The target was a putative GNAT family N-acyltransferase from Bacillaceae. The site on it lay where a helix ran alongside several strands, forming a largely nonpolar surface bordered by polar and charged side chains.

Target sequence: MIVKWAANDSIRDDAHRVRELVFIEEQNVPRSLEMDAFDAVALHAVCYLEGQAVGAVRFRETTNNVGKVERLCVLSTHRGYGIGKHLMHAIEKLATLNQLSAVQLNAQSHALPFYEKLGYEAVSEPFMEANMPHVTMLKKL

Starting design, a minibinder of 90 residues: DTLSIEEIDSLFLEALERFIEEYDDGGGDEDDRDKLLRALASYAREIKDESDDEAFESIIKAAFKKIRKESKSDKNYWRLSAILLNLFDE

Co-folded model of the target and the binder:
Amino acid sequence: MIVKWAANDSIRDDAHRVRELVFIEEQNVPRSLEMDAFDAVALHAVCYLEGQAVGAVRFRETTNNVGKVERLCVLSTHRGYGIGKHLMHAIEKLATLNQLSAVQLNAQSHALPFYEKLGYEAVSEPFMEANMPHVTMLKKL
Amino acid sequence: DTLSIEEIDSLFLEALERFIEEYDDGGGDEDDRDKLLRALASYAREIKDESDDEAFESIIKAAFKKIRKESKSDKNYWRLSAILLNLFDE
């Protein structure tokens, strides 16, 4: 399992391909909601298994010294092997090394237990995004 | 003929500074960037192999500080940060 950060267009394109398979094809998120202007300025990471892109995540800094995790996804065929956890640990290491105070994300409600095991806490009431219930979660670093 | 870890850390940060300058130069020599990147990869491997967790975290923090201080744009900052992280994951 190898995590690569998008230093070039090839790795960024791999991140977009994993997101297309998971969010657009599997979850039926409209492309106009899935792809946005932050893709050009955010940091992307991809998890590779035997040369195949199998997981992706997007990360960006907000104005309050808080890192925001977005678009975390793992191919359905590769779930249950800790790929999502591995990507989140890489993000948290980056955030700590950049002296950010916290990491924030909007979790799909069914994913709350995953993030809770990683030390995230819900800090909002449930809300709808992309026709799915979400909760904002935060981990202080 | 062996360098100390302190010497390797110093060479790594010097090569990084030069790499950031070549990366932002637009008209820089591609061969010079490749040579600097290969040197950075070699130093990063030795740092990863020779440093304990505290020393490793210290040199990476110093590298991020240098990239943040010397990058000309947010776009370059994130691309340079990605390159730095990839050097230590190999």
């Amino acid at each position: 399992m190898i995590v690569k950060w998008a230093a070039n267009d090839s790795i960024r394109d791999d991140a977009h391909r994993v997101r297309e398979l998971v969010f657009i094809e599997e979850q039926n998120v409209p492309r106009s909601l899935e792809m946005d202007a932050f893709d050009a300025v955010a940091l992307h990471a991809v998890c590779y298994l035997e040369g195949q892109a199998v997981g992706a995540v997007r990360f960006r800094e907000t104005t309050n010294n808080v890192g925001k995790v977005e678009r975390l996804c793992v191919l359905s065929t590769h779930r249950g092997y800790g790929i999502g956890k591995h990507l989140m640990h890489a993000i948290e290491k980056l955030a700590t090394l950049n002296q950010l105070s916290a990491v924030q994300l909007n979790a799909q409600s069914h994913a709350l237990p995953f993030y809770e095991k990683l030390g995230y806490e819900a800090v909002s009431e449930p809300f709808m995004e992309a026709n799915m219930p979400h909760v904002t979660m935060l981990k202080k670093l | 003929d062996t360098l100390s870890i302190e010497e390797i850390d110093s060479l790594f940060l010097e090569a990084l500074e030069r790499f950031i300058e070549e990366y932002d130069d637009g008209g820089g020599d591609e061969d010079d960037r490749d040579k600097l990147l290969r040197a950075l990869a070699s130093y990063a491997r030795e740092i990863k192999d020779e440093s304990d967790d505290e020393a490793f975290e210290s040199i990476i923090k110093a590298a991020f500080k240098k990239i943040r201080k010397e990058s000309k744009s947010d776009k370059n900052y994130w691309r340079l940060s990605a390159i730095l992280l990839n050097l230590f994951d190999e």

All structures and binding effects described here were predicted by computation, not measured in a laboratory.

The binder met the target with two helices. From helix 3, I60 and F64 rested on the target helix around L97, while R68 reached target E61 and N98. From helix 4, W78, A82, L85 and N86 covered the region around target L43 and W5. Each trial changed the best design so far, and a mutation was carried forward only if it improved on that design.

## Trial 1: E57Q

Binder E57, on helix 3, only grazed target L97. Applied to the starting design, E57Q was predicted to be neutral for binding. The glutamine was just as peripheral, suggesting that the charge mattered little. Elsewhere, binder Y77 settled against target N98 and binder D89 formed a salt bridge with target K93, without evident benefit.

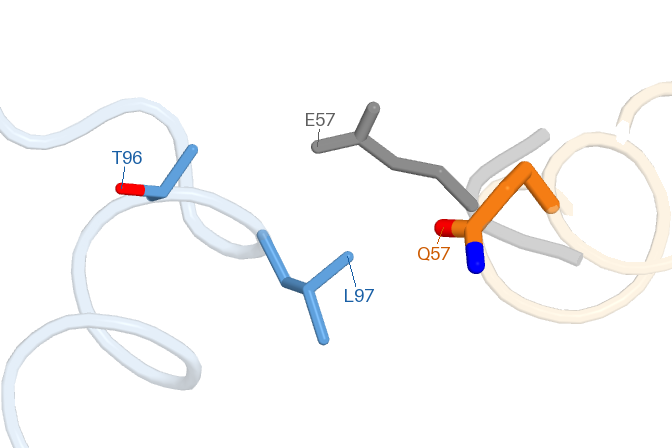
E57Q, with the old side chain in gray, the new one in orange and target T96 and L97 in blue. Only one of the repeated predictions is pictured each time, with dashes for its possible hydrogen bonds; the discussion ignores those that don't recur across predictions.

## Trial 2: N86R

Binder N86, on helix 4, lay against target W5 and hydrogen-bonded to its backbone. Under N86R, the computed affinity moved downward. The arginine could not be placed reliably, but a long, charged side chain was probably a poor substitute for a short amide so near the target backbone.

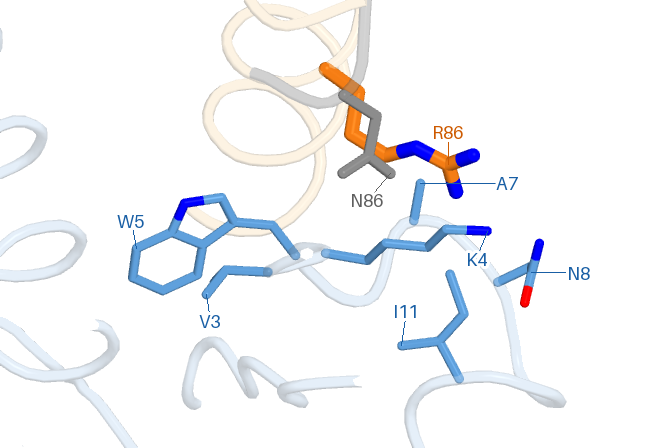
N86R beside target V3, K4, W5, A7, N8 and I11.

## Trial 3: E57N

E57N put a shorter, uncharged side chain where the binder's glutamate skimmed target L97. For predicted binding, the mutation was harmful. No dependable arrangement emerged, and the faint original contact did not explain why asparagine fared worse than glutamine.

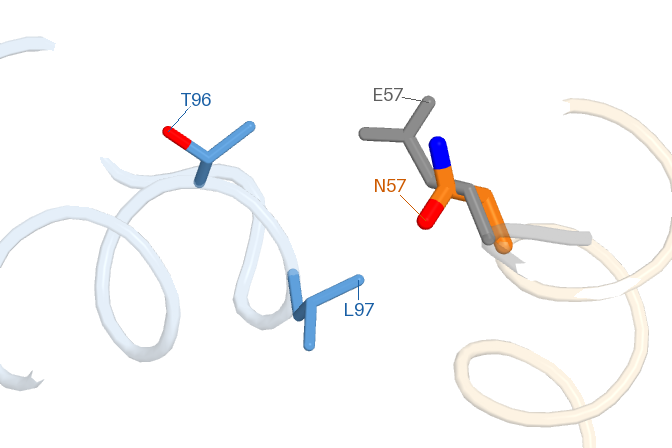
E57N near target T96 and L97.

## Trial 4: A82L

The methyl group of binder A82, on helix 4, sat against target W5 and A7. The calculations indicated that A82L disfavored complex formation. The leucine's placement was uncertain; most likely, the helix approached the target too closely here to leave room for it.

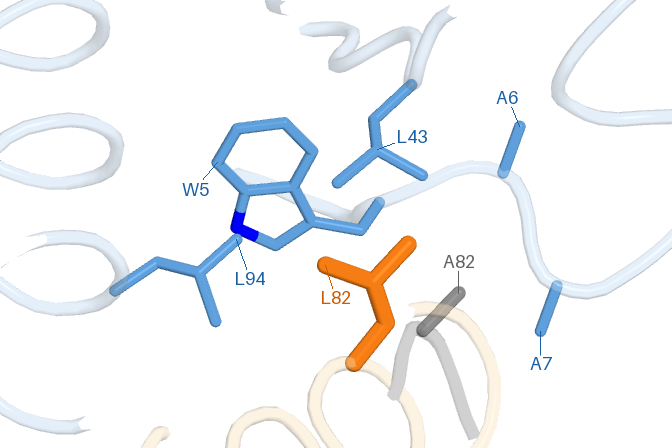
A82L among target W5, A6, A7, L43 and L94.

## Trial 5: I60V

Binder I60, on helix 3, leaned on target L97. With I60V, the modelled complex stayed about as stable as before. The isoleucine's extra carbon therefore seemed dispensable, although the valine's contacts could not be assigned with confidence.

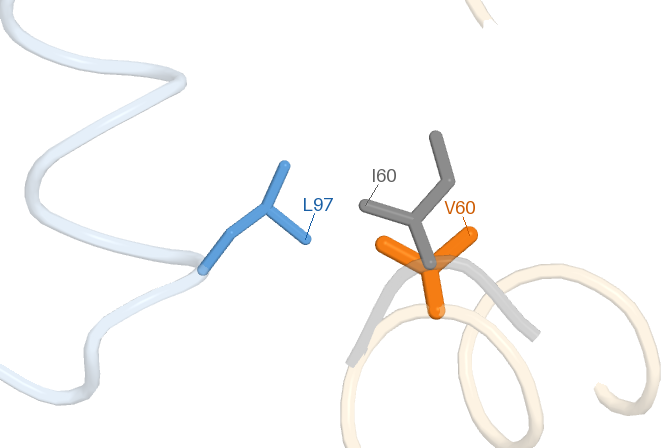
I60V next to target L97.

## Trial 6: N86Q

N86Q lengthened by one methylene the binder side chain that hydrogen-bonded to the backbone of target W5. The predicted grip of this variant loosened. No trustworthy geometry was obtained, but the result suggested that an amide had to sit at a particular distance to be useful here.

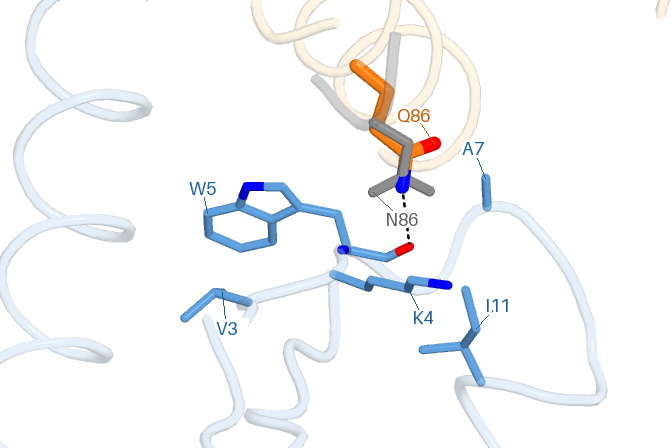
N86Q with target V3, K4, W5, A7 and I11.

## Trial 7: D89S

Binder D89, near the end of helix 4, brushed target V3 and W5. In this binder, D89S was predicted to be neutral for binding. The serine made no lasting contact, and the aspartate's light touch had apparently been worth little.

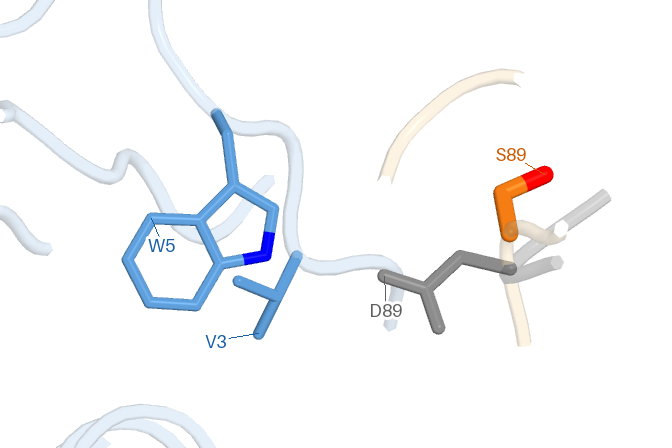
D89S near target V3 and W5.

## Trial 8: I83V

Binder I83, on helix 4, rested on target A7. Under I83V, the computed affinity hardly moved. Valine kept the contact, so the smaller branched side chain seemed sufficient to meet the alanine.

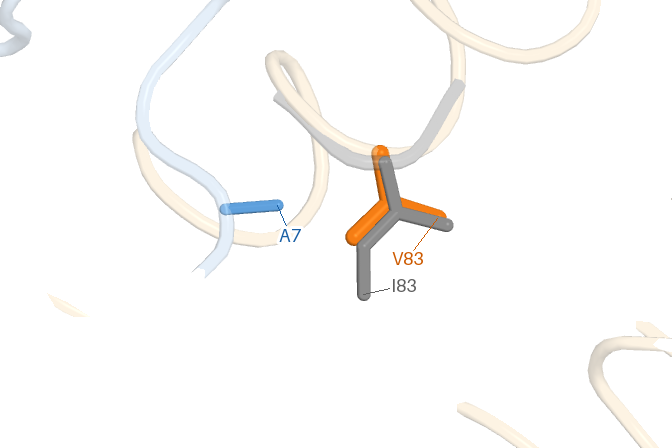
I83V beside target A7.

## Trial 9: K61V

Binder K61, on helix 3, made marginal contact with target L97. For modelled binding, K61V was inconsequential. The valine only grazed target L97 and Q99, probably burying too little surface to profit from being nonpolar.

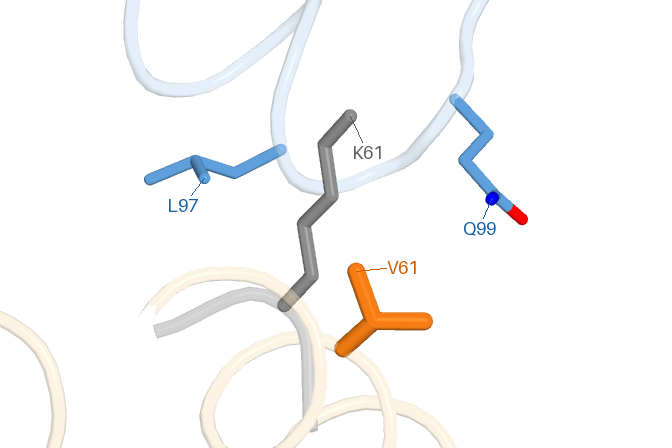
K61V with target L97 and Q99.

## Trial 10: R79G

Binder R79, on helix 4, formed a salt bridge with target D9 but also lay near the positive charge of target R12. The calculations indicated that R79G was neutral toward complex formation. Glycine held no persistent contact, and the lost attraction and relieved repulsion may have cancelled. The contacts gained by binder Y77 and D89 in trial 1 appeared again.

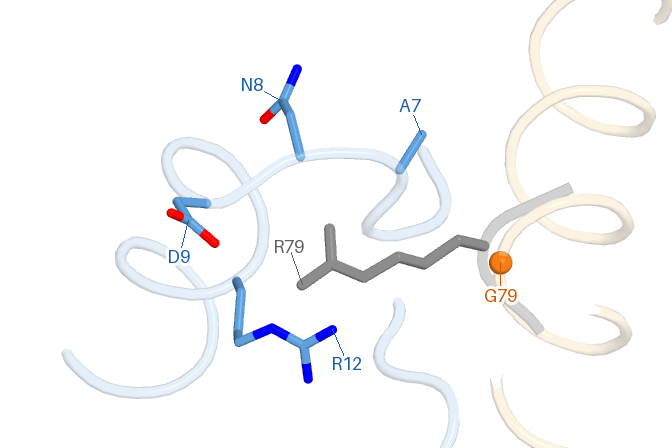
R79G near target A7, N8, D9 and R12.

## Trial 11: E57D

E57D shortened the binder glutamate at the fringe of target L97 while keeping its charge. The complex was predicted to hold together as before. Aspartate made the same slight contact, and binder W78 came to lie against target E61. Since shortening and neutralizing were each tolerated alone, the earlier loss with asparagine remained unexplained.

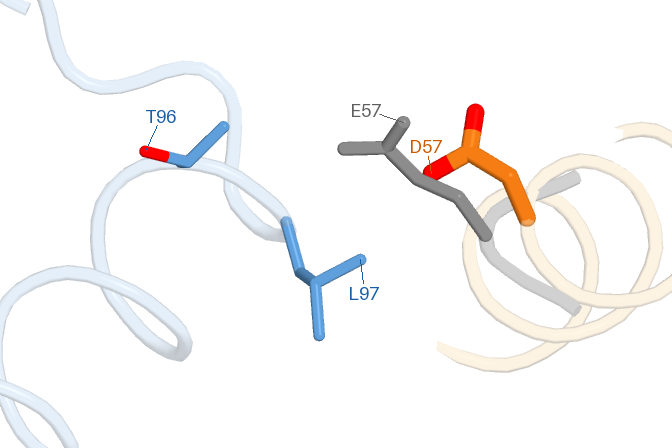
E57D alongside target T96 and L97.

## Trial 12: I60Q

I60Q exchanged the branched hydrocarbon resting on target L97 for a longer side chain with a polar tip. The variant's predicted grip tightened, and it replaced the starting design as the best design so far.

The glutamine still lay on target L97. Binder W78 gained contact with target E61 and binder D89 paired with target K93, while binder F64 drew away from target L94. Both gains had appeared separately in neutral trials, so the contacts gave no clear explanation. Possibly glutamine suited a partly exposed position, covering the leucine with its methylenes while offering its amide to water.

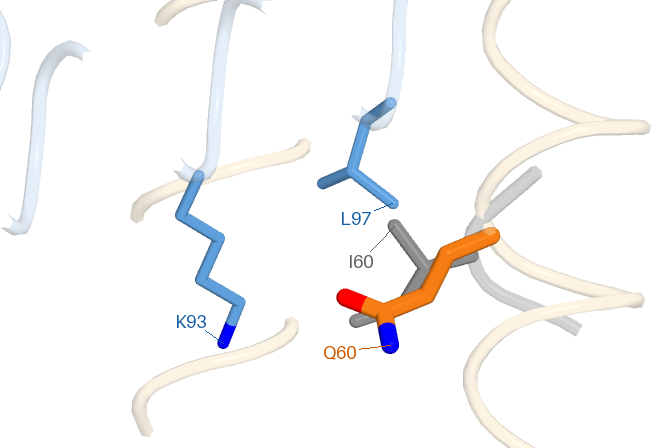
I60Q beside target K93 and L97.

## Trial 13: N86Q

N86Q was tried again, now in the I60Q design, where binder N86 still hydrogen-bonded to the backbone of target W5. Applied to this binder, it was predicted to be detrimental.

The glutamine lost the hydrogen bond and merely brushed target K4 and W5. Binder R68 lost its salt bridge to target E61, and binder A82 traded target A7 for L43. New contacts from binder W78 to target L100 and from binder S81 to target N98 did not compensate. The longer amide probably could not match the backbone's geometry and unsettled the wider interface.

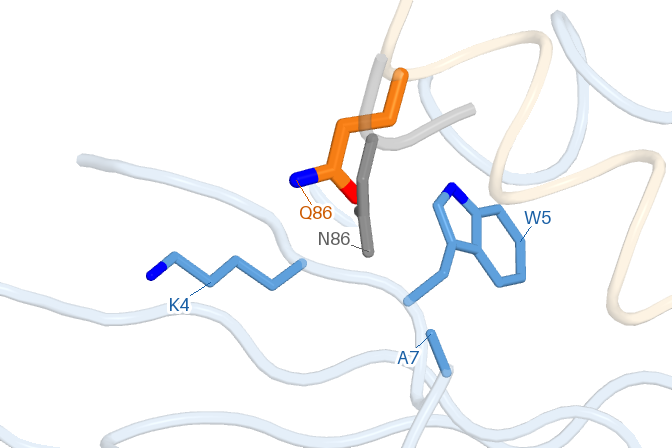
N86Q with target K4, W5 and A7.

## Trial 14: R68S

Binder R68, on helix 3, formed a salt bridge with target E61. For computed binding, R68S was harmful. Serine made no stable contact, and the likely cost was the ion pair, for which it had neither the charge nor the reach.

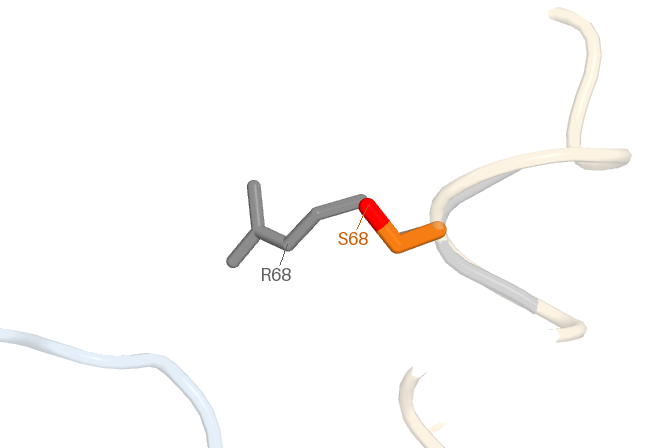
R68S, with the old binder laid onto the new pose and no target residue close enough to be drawn.

## Trial 15: D9Q

The binder's own D9, on helix 1, had no regular contact with the target. The calculations indicated that D9Q neither favored nor disfavored complex formation. Glutamine found no partner either, as expected of a position outside the interface.

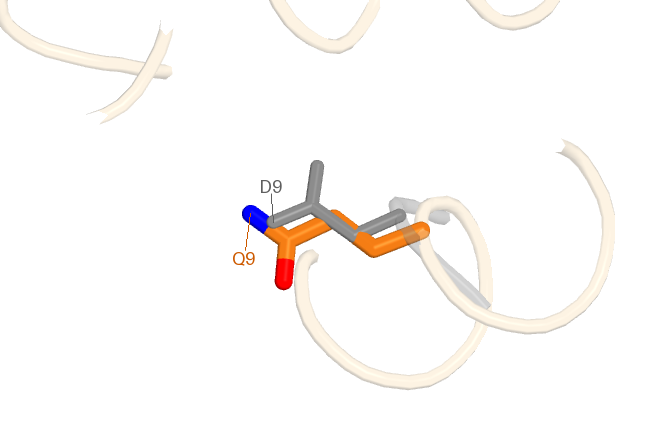
D9Q on the binder, with no target residue near enough to be shown.

## Trial 16: I83W

In the best design so far, binder I83 only skimmed target A7. After I83W, the modelled complex remained about as strong as before. The large ring touched that alanine just as lightly, suggesting that its added bulk faced mostly into solvent.

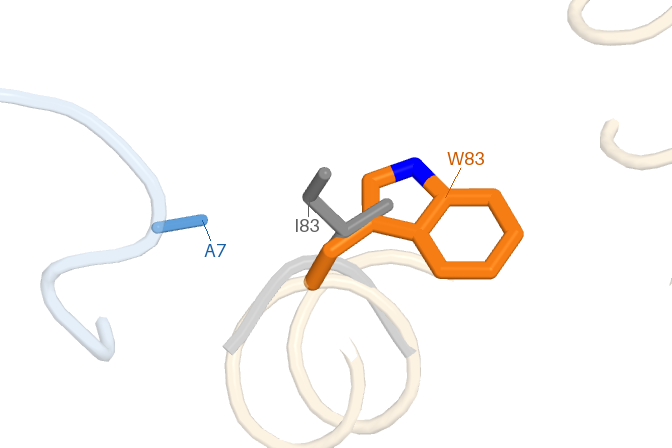
I83W next to target A7.

## Trial 17: Y77N

Binder Y77, on helix 4, hydrogen-bonded to target N98. The predicted grip of the Y77N variant neither tightened nor loosened. The asparagine kept no steady hold on the target, while binder R68 settled against target N98. Either the hydrogen bond had contributed little or the new contact made up for it.

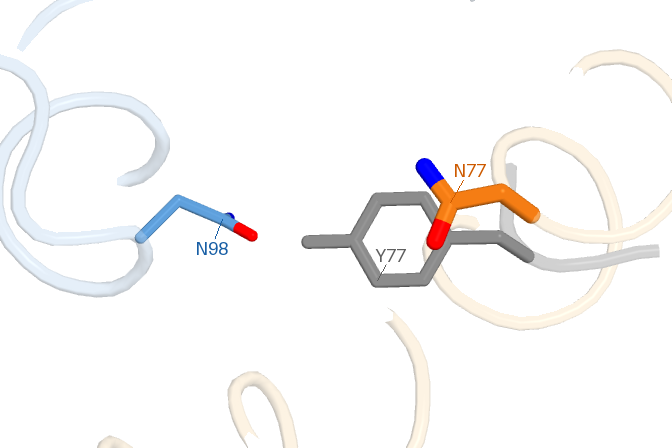
Y77N near target N98.

## Trial 18: L85M

Binder L85, on helix 4, lay against target W5 and L94, where strand met helix. Owing to L85M, the modelled complex strengthened, and I60Q/L85M became the best design so far. Methionine retained both contacts and also reached target K93. Its longer, unbranched side chain probably fitted the space between the tryptophan and the helix more fully while keeping it nonpolar.

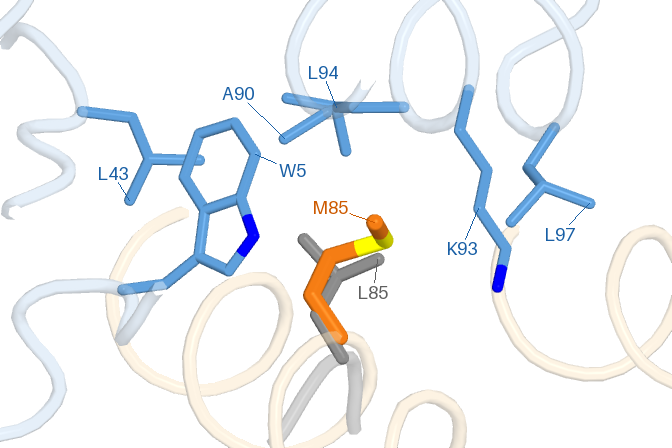
L85M among target W5, L43, A90, K93, L94 and L97.

## Trial 19: W78V

Binder W78, on helix 4, spread across target L43, F59 and E61. Applied to the I60Q/L85M binder, W78V was predicted to be strongly beneficial for binding, and it was kept.

Valine touched only target L43, but its neighbors gained contacts. Binder Y77 hydrogen-bonded to target E61, binder S81 met target L43, and binder A82 reached target A6. The bulky indole had plausibly propped helix 4 away from the target, and a compact nonpolar side chain let the helix seat more closely.

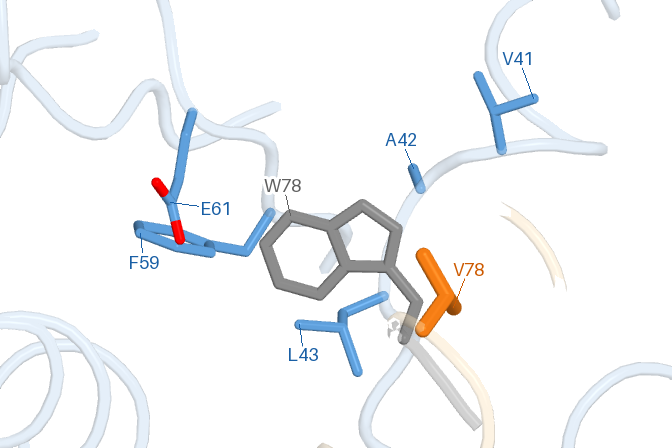
W78V with target V41, A42, L43, F59 and E61.

## The final design

The best design overall was I60Q/W78V/L85M, predicted to bind far better than the starting design and modelled with a confident interface.

Final sequence: DTLSIEEIDSLFLEALERFIEEYDDGGGDEDDRDKLLRALASYAREIKDESDDEAFESIQKAAFKKIRKESKSDKNYVRLSAILMNLFDE

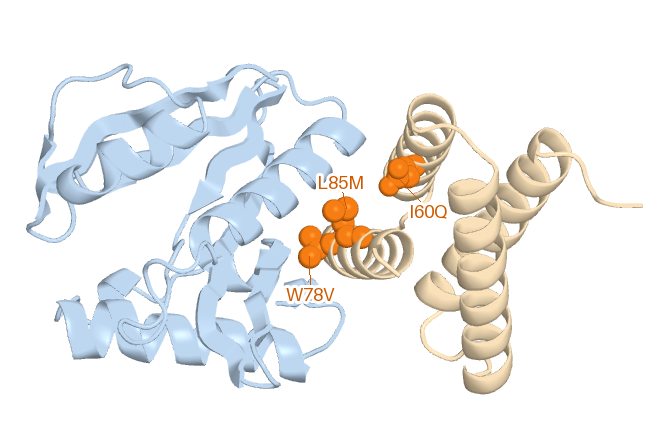
The whole final complex, with the target in pale blue, the binder in pale orange and the side chains that differ from the start as orange spheres.

## What this target wants from a binder

The predictions favored a closely seated helix 4, with side chains sized to the space available. That meant a compact valine at binder position 78 against target L43, a small alanine at 82 against target W5, A6 and A7, and a flexible methionine at 85 between target W5, K93 and L94. On helix 3, glutamine was preferred at position 60 over target L97. Binder F64 covered target L94, L97 and N98, although it was never varied.

Two polar contacts appeared worth preserving: the hydrogen bond from binder N86 to the backbone of target W5, and the salt bridge from binder R68 to target E61. Binder positions 9, 61, 77, 79, 83 and 89 tolerated the substitutions tried, though in earlier designs, before Y77 had reached target E61.

The predictions argued against bulk at binder positions 78 and 82, longer side chains at 86, loss of the arginine at 68 and, for no evident structural reason, asparagine at 57. Overall, they favored a close fit along the whole helix over broad contact by one large side chain.